# Side-chain preferences of a minibinder for rice glutaredoxin-C5

The surface considered here lies on glutaredoxin-C5 of Oryza sativa subsp. japonica. It takes in a cysteine-containing loop, the helix that follows it, and a helical stretch near the C-terminus. The binder is a 69-residue miniprotein with two helices. All structures and binding outcomes described here are computed, and none is measured in an assay.

Target sequence: MQYGAAAAEQAWYMPAAAMVVAAAAETAAERVERLASESAVVVFSVSSCCMCHAVKRLFCGMGVHPAVHELDLDPRGRDLERALARLVGAGGAAAAAVPVVFIGGKLVGAMDRVMAAHINGSLVPLLKEAGALWL

Starting binder sequence: GPTEEELLRRLRIEEGENMPYLYRVLRAAARRGDEATMRRTRELIRKMEPASRMFREQLRRVREWMRSQ

Predicted complex (target, then binder):
């Protein structure tokens, strides 16, 4: 409920008034989760990043066309960068974590984890499970 | 605006040690005869080489800009 937290229960709320106000705004973490769930393959990117281009070329060479979110073009890009850095465990001072890849709504990670997944052969099965690749 | 150190740190973070790492993986796989790992690593090197070249070009340009300041 409540706290308010109507009926619709589902969606729940914290202490009354504060939760109602908080429910009106999407956090950066919630935005990352939502964007990551909307496509089979999602790449968070910065348009000038060389390694982001490499990841896009890797997927393109597999016949996979990810949904790409360019953080430097998003008004909330700095908040999204911080949320992504926390998810991938980048040292806080580093700030930049791109590219960050999600497959099937699940975090694969930043460049080092994507490279490792390709090298050990696990990337293709992940893509198949997500429906992004079927052969 | 960003300092020289911040620009260089961001460029290094975005590129990192990716190509040196891949060559180390390739050498280790070759020593143990792991053909599948060698094949997948070479494939990745081929996809990443143009980006690595572009990164080194960007780094050179930033350094030149900084010297002119």
């Amino acid at each position: 409920m409540q706290y308010g937290a109507a009926a619709a229960e589902q969606a729940w709320y914290m202490p009354a008034a504060a939760m109602v106000v908080a429910a009106a705004a999407e956090t950066a973490a919630e935005r990352v989760e939502r964007l990551a769930s909307e496509s089979a393959v999602v790449v968070f990117s910065v348009s000038s990043c060389c390694m982001c281009h490499a990841v896009k070329r890797l997927f393109c060479g597999m016949g996979v066309h990810p949904a790409v979110h360019e953080l430097d073009l998003d008004p909330r890009g700095r908040d999204l960068e911080r949320a992504l850095a926390r998810l991938v465990g980048a040292g806080g001072a580093a700030a930049a974590a791109v590219p960050v890849v999600f497959i099937g709504g699940k975090l694969v990670g930043a460049m080092d984890r994507v490279m490792a997944a390709h090298i050990n052969g696990s990337l293709v099965p992940l893509l198949k499970e997500a429906g992004a690749l079927w052969l | 605006g960003p300092t020289e150190e911040e620009l260089l740190r961001r460029l290094r973070i975005e590129e990192g040690e990716n190509m040196p790492y891949l060559y180390r993986v390739l050498r280790a796989a070759a020593r143990r005869g792991d053909e599948a790992t060698m094949r997948r690593t070479r494939e990745l090197i081929r996809k990443m080489e143009p980006a690595s070249r572009m990164f080194r070009e960007q780094l050179r340009r930033v350094r030149e800009w900084m010297r002119s300041q």

Each round edits the current lead, meaning the best design so far, and compares the variant with it.

## The two binder helices

Round 1 applies I45L+E49S to binder helix 2, exchanging one aliphatic residue for another and removing a negative charge. The starting design cannot be placed reliably on the target, so its residues have no assignable contacts. Carrying I45L+E49S, the modelled complex appears less stable than that of the current lead. The variant's placement is also uncertain, and the effects of the two edits cannot be separated.

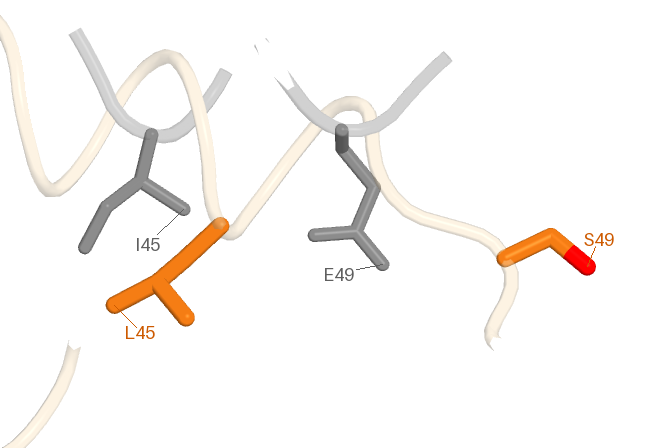
Close-up of I45L+E49S with the old binder laid onto the new pose, old side chains in gray and new ones in orange; target residues, blue in close-ups, are here too distant to be drawn. In every panel, a dashed line is a polar contact in that particular model; only those that persist from model to model count as bonds in the text.

Round 2 applies R10Q to helix 1, replacing an arginine of unknown contacts with a neutral amide. Its predicted effect on binding is to weaken it. The variant has no dependable position on the target, so contacts cannot explain the loss.

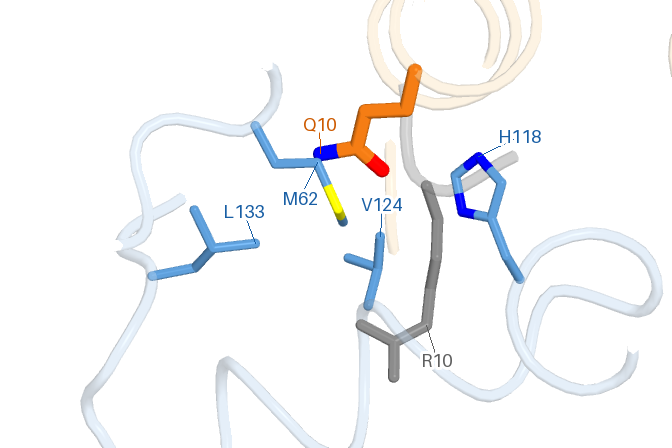
R10Q, with the old binder laid onto the new pose and target M62, H118, V124 and L133 drawn.

Round 3 applies T41V to helix 2, exchanging a hydroxyl for a methyl group with little change in shape. The T41V variant is predicted to bind worse and is dropped. Neither form docks convincingly, which leaves the cause open.

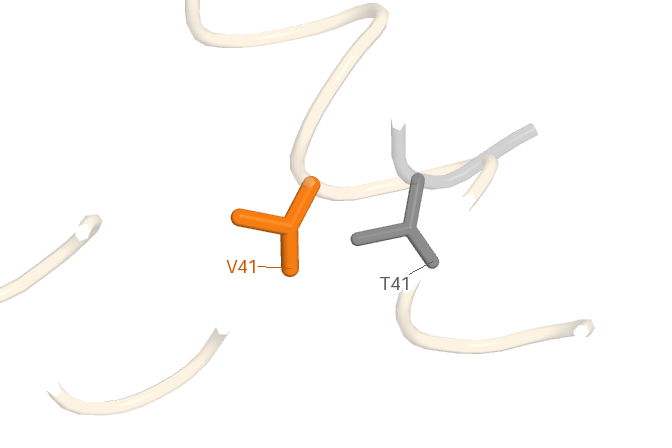
T41V, with the old binder laid onto the new pose and no target residue near enough to draw.

Round 4 returns to the helix 1 arginine with R10L, a hydrophobic replacement. R10L is likely a setback for predicted binding. Like glutamine, leucine fares worse than arginine in the starting design, again without a trustworthy interface to interpret.

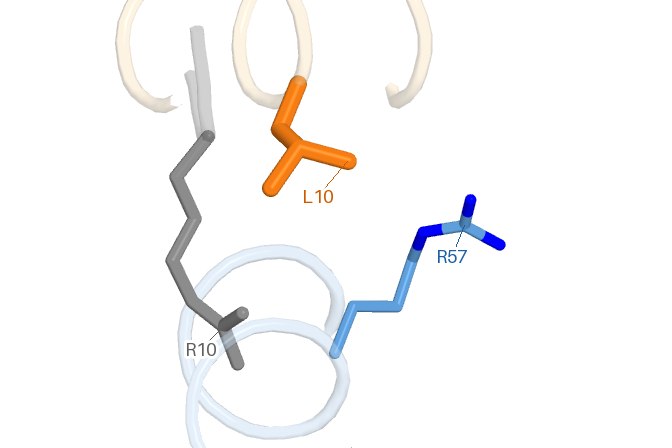
R10L, with the old binder laid onto the new pose and target R57 drawn.

Round 5 applies M54D, putting a short acid in place of a flexible nonpolar side chain on helix 2. When introduced into this binder, M54D impairs computed binding. Aspartate is generally a poor helix former, which may contribute, although no contacts can be assigned. The starting design remains the current lead.

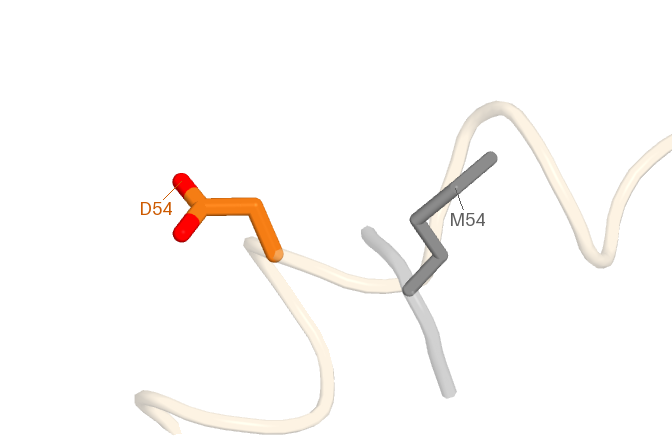
M54D, with the old binder laid onto the new pose and no target residue within drawing range.

## The middle of helix 2

Round 6 applies P50Q, replacing a proline within helix 2 whose contacts are likewise undefined. P50Q is predicted to be strongly favorable for binding, and the variant becomes the current lead. The binder now takes up a well-defined position, with its Q50 hydrogen bonding to target R57. Proline lacks the backbone amide hydrogen that a regular helix needs, so the gain may reflect a better-formed helix as much as the new bond.

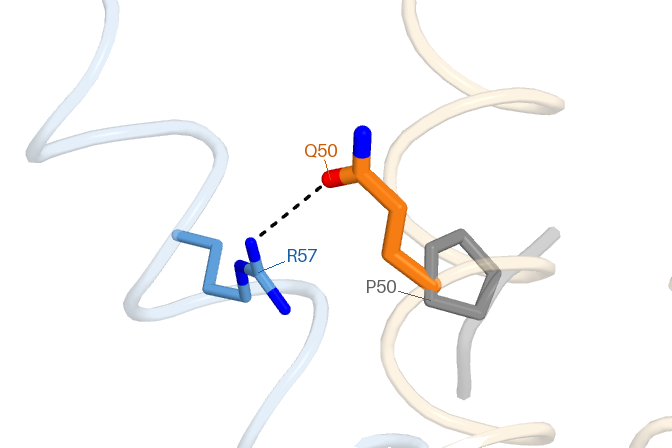
P50Q, shown with target R57.

Round 7 applies L44V to a binder leucine that rests against target M115 and I119. With L44V, the modelled complex appears far less stable than that of the current lead, and leucine stays. The variant no longer docks in a reliable way. Valine is shorter and branches next to the backbone, so it probably cannot reach across this hydrophobic patch, and it is also less suited to a helix.

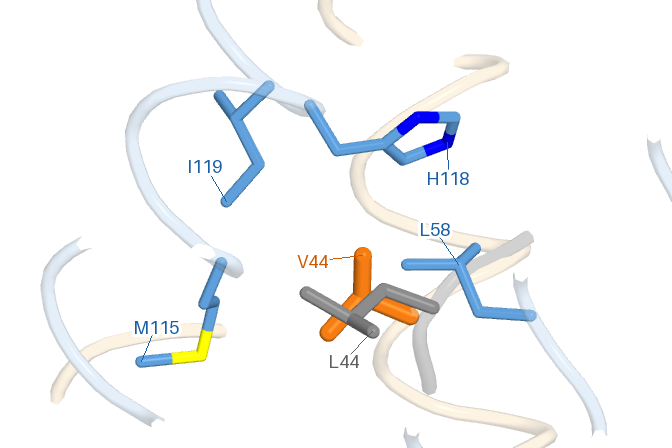
L44V, shown with target L58, M115, H118 and I119.

Round 8 applies M48Q one turn further along, where the binder methionine lies against target A54, M111 and M115. What M48Q does to predicted binding is weaken it greatly, and the edit is discarded. The placement of the binder again becomes uncertain. Glutamine is about as long as methionine, so the likely cost lies in bringing a polar amide onto a nonpolar surface.

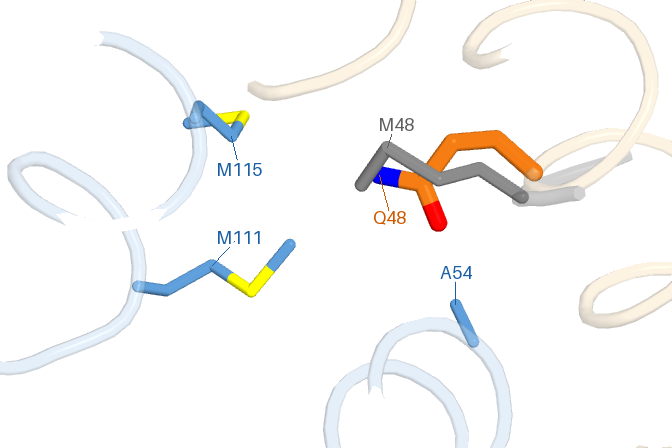
M48Q, with the variant laid onto the earlier design's pose and target A54, M111 and M115 drawn.

Round 9 applies K47E, reversing the charge of a binder lysine that lies alongside target R57 and L58. The K47E variant is expected to bind better and is kept. Binder E47 contacts target A54 and R57 and forms a salt bridge with the latter. A plausible reason is that repulsion between neighboring positive charges gives way to attraction.

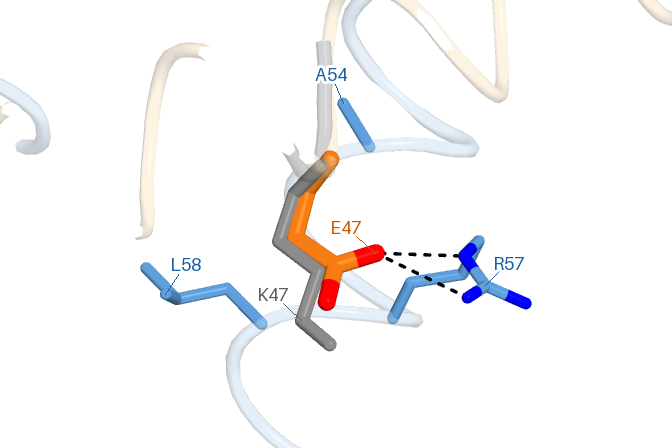
K47E, shown with target A54, R57 and L58.

## Around the target's cysteine loop

Round 10 applies R10Q to a lead that now carries P50Q+K47E. Here binder R10 contacts target V46 and C49 and hydrogen bonds to the backbone of target A95. R10Q is likely an improvement in predicted binding, and it is carried forward.

Binder Q10 retains the contact with target C49 and hydrogen bonds to the backbone of target C50. Elsewhere, binder P2 parts from target S48, binder N18 parts from target M115, and binder Q50 loses its hydrogen bond to target R57. The shorter amide may match the backbone at the end of the loop better than arginine does. Because the same edit is unfavorable in round 2, its value seems to depend on the binder already being seated at this site.

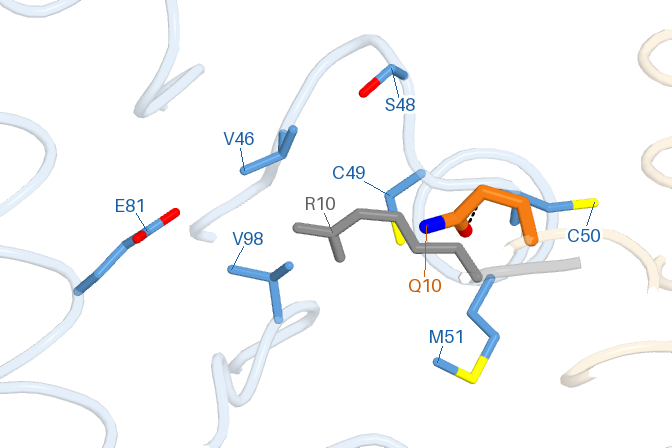
R10Q, shown with target V46, S48, C49, C50, M51, E81 and V98.

Round 11 applies E14V+F55I. Binder E14, on helix 1, contacts target C50 and M51, while binder F55, on helix 2, covers target S48, C49, C50 and H53. Introduced together, the edits improve computed binding, and both enter the current lead.

Binder V14 now contacts target M51, and binder I55 contacts target C50. Binder P2 and N18 regain their partners, and binder Y21 meets target I119. In exchange, packing is lost between binder Q10, E47 and M48 and target C49, L58 and M115, respectively. Smaller nonpolar side chains may let the helices settle differently across the site, but neither edit can be credited alone.

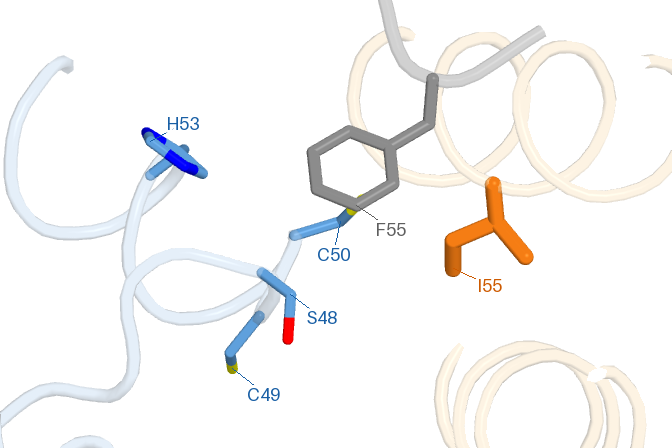
F55I, shown with target S48, C49, C50 and H53.

Round 12 applies Q10H to the binder glutamine, which at this stage hydrogen bonds to the backbone of target S48 and C50. Q10H is predicted to be roughly neutral for binding and is not adopted. Binder H10 only grazes target M51 and A95. Binder Q58 gains a hydrogen bond to the backbone of target S48, while the backbone hydrogen bond between binder E47 and target R57 disappears. The new bond to the loop may partly offset those that are lost.

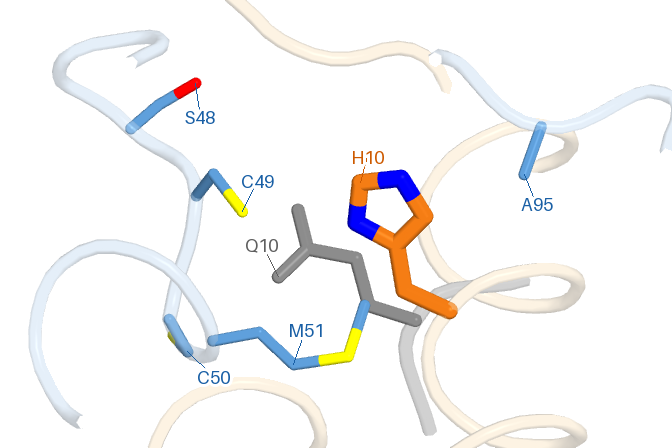
Q10H, shown with target S48, C49, C50, M51 and A95.

## The flanks of the interface

Round 13 applies V25E+R61I. Binder V25, on helix 1, touches target I119, whereas binder R61, on helix 2, makes no persistent contact. Carrying both edits, the modelled complex appears about as stable as that of the current lead, which is retained. Binder E25 still touches target I119, and binder I61 has no lasting partner. Binder T41 gains a contact with target I119 as binder R40 loses one. The methylene groups of glutamate may stand in for valine, although opposing effects of the two edits cannot be excluded.

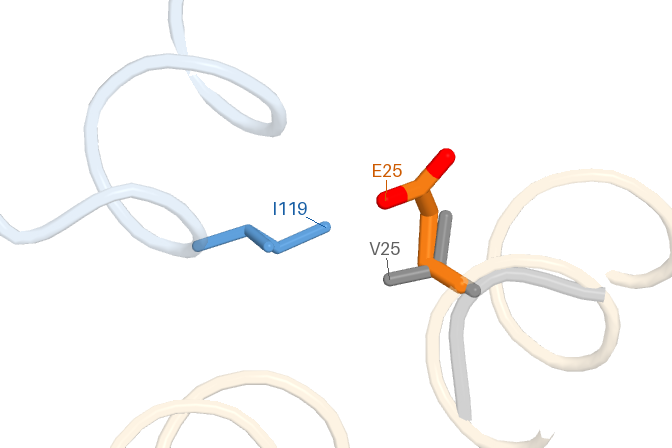
V25E, shown with target I119.

Round 14 applies I13V, shortening a helix 1 isoleucine that leans on target M51. The predicted effect is to leave binding essentially as it is, and isoleucine stays. Binder V13 reaches the same methionine, which suggests that the extra carbon adds little.

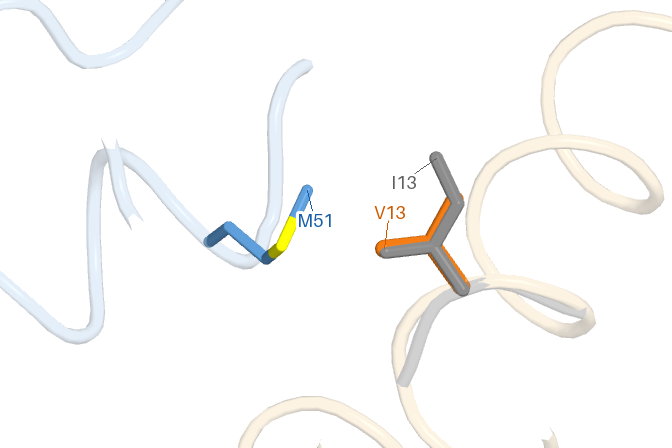
I13V, shown with target M51.

Round 15 applies R40E to helix 2. Binder R40 hydrogen bonds to the backbone of target H118 and I119 and lies against both, as well as target G121. The R40E variant is predicted to bind far worse and is dropped. No reliable docked arrangement remains. Arginine probably caps the end of the target helix by donating hydrogen bonds to exposed carbonyl oxygens. Glutamate cannot donate such bonds, and its charge is poorly matched to the partially negative C-terminal end of a helix.

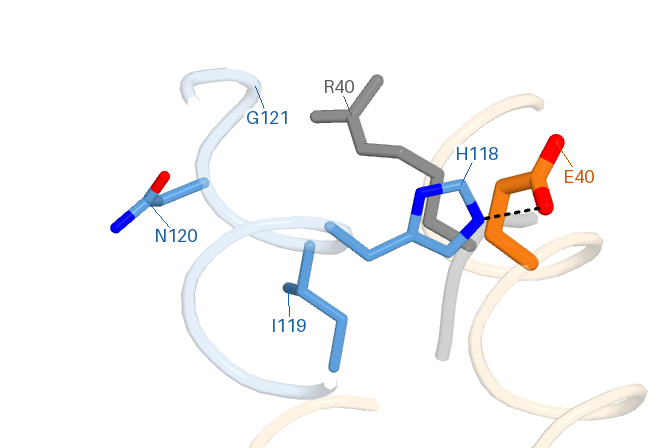
R40E, shown with target H118, I119, N120 and G121.

Round 16 applies Q58Y to a helix 2 glutamine that only brushes target S48 and C50. Q58Y likely makes no net difference to predicted binding, and the current lead stands. Binder Y58 lies against target C50, but this firmer contact brings no evident benefit, perhaps because binder A51 and I55 already cover that cysteine.

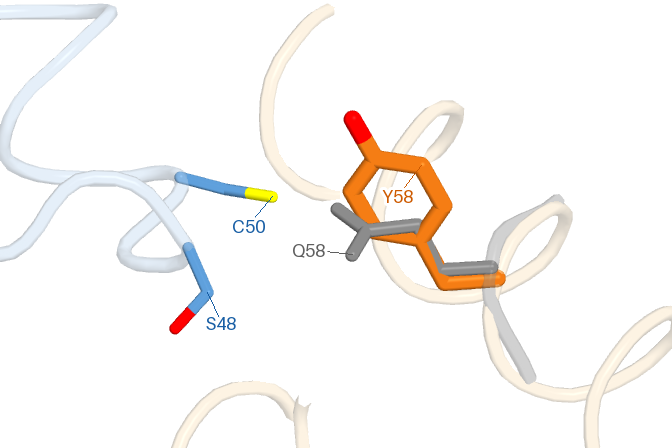
Q58Y, shown with target S48 and C50.

## Along the contact face of helix 2

Round 17 applies M48W to the binder methionine, which in the current lead is in only marginal contact with target A54 and M111. When introduced into this binder, M48W has no appreciable effect on computed binding and is not carried forward. Binder W48 rests on target A54, M111 and M115. Binder Q10 gains a contact with target M51, while binder Y21 loses its contact with target M115. The large ring preserves the hydrophobic character that glutamine lacks, but it seems to redistribute packing without a net gain.

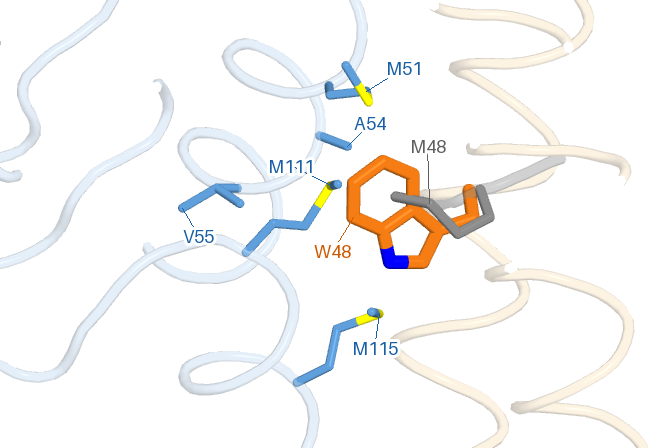
M48W, shown with target M51, A54, V55, M111 and M115.

Round 18 applies T37R near the start of helix 2, where the threonine scarcely reaches target I119. T37R is expected to be about neutral for binding, so threonine stays. Binder R37 lies against target I119 and hydrogen bonds to target N120. At the rim of the site, such a bond may be worth little more than the bonds to water that it replaces.

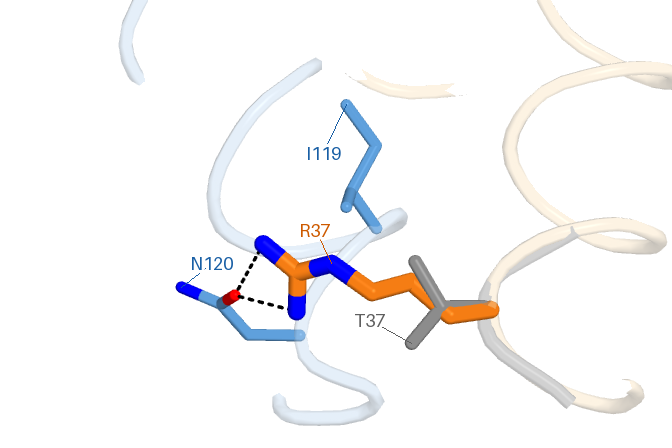
T37R, shown with target I119 and N120.

Round 19 applies M48W+A51F. Binder M48 lightly touches target A54 and M111, and binder A51 sits against target C50. Carrying M48W+A51F, the modelled complex appears far less stable than that of the current lead, and the pair is rejected.

Binder W48 contacts target M51, A54, M111 and M115, while binder F51 contacts target H53, A54 and R57 instead of C50. Binder Q10 gains packing against target C50, but binder P2 and V14 separate from target S48 and M51, respectively. The backbone hydrogen bond between binder E47 and target R57 is also lost. Since M48W alone is neutral, the loss points to A51F, either by itself or in combination with the tryptophan. Two large rings a turn apart may wedge the surfaces out of register.

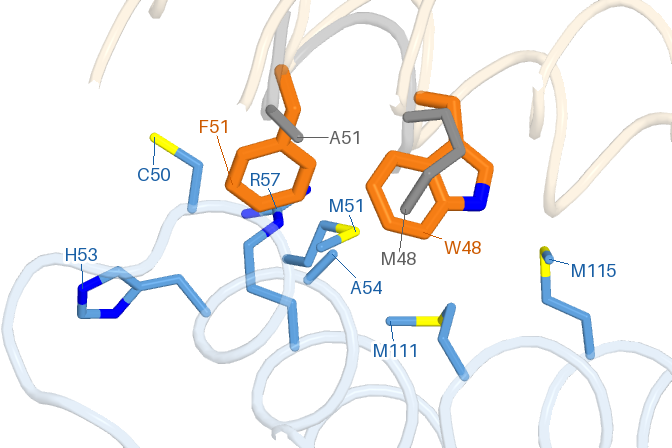
M48W+A51F, shown with target C50, M51, H53, A54, R57, M111 and M115.

## The interface as a whole

The best design overall is the lead from round 11, which carries R10Q+E14V+K47E+P50Q+F55I. It is predicted to bind far better than the starting design, and its modelled interface is well defined.

Final binder sequence: GPTEEELLRQLRIVEGENMPYLYRVLRAAARRGDEATMRRTRELIREMEQASRMIREQLRRVREWMRSQ

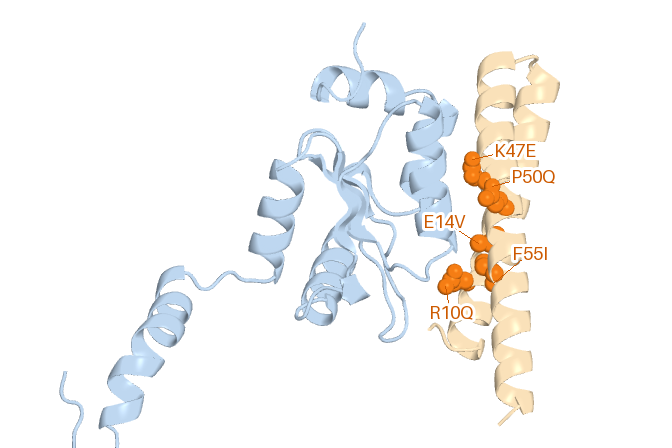
The whole final complex, with the target in pale blue, the binder in pale orange and side chains that differ from the start as orange spheres.

The predictions favor a binder that covers the target's hydrophobic surface with nonpolar side chains of suitable reach. Binder L44 is central, contacting target L58, M115, H118 and I119, and binder position 48 accepts methionine or tryptophan. Binder N18, Y21, L22 and V25 extend the cover over target M115 and I119. Around target C50 and M51, the favored design uses compact nonpolar residues at binder positions 13, 14, 51 and 55, although V14 and I55 are supported only as a pair.

Polar contacts border this packing. The predictions favor arginine at binder position 40, facing the backbone of target H118 and I119, and glutamate at position 47, opposite target R57. At binder position 50 they favor helix-compatible glutamine, which again hydrogen bonds to target R57 in the final model. Once the binder is seated, its position 10 suits glutamine, which bonds to the backbone of target S48 and C50, with histidine about as good.

The predictions argue against proline at binder position 50, valine at 44, a polar amide at 48, an acid at 40, and bulky aromatics at 48 and 51 together. Added peripheral contacts from binder positions 37 and 58 leave computed binding about where it is.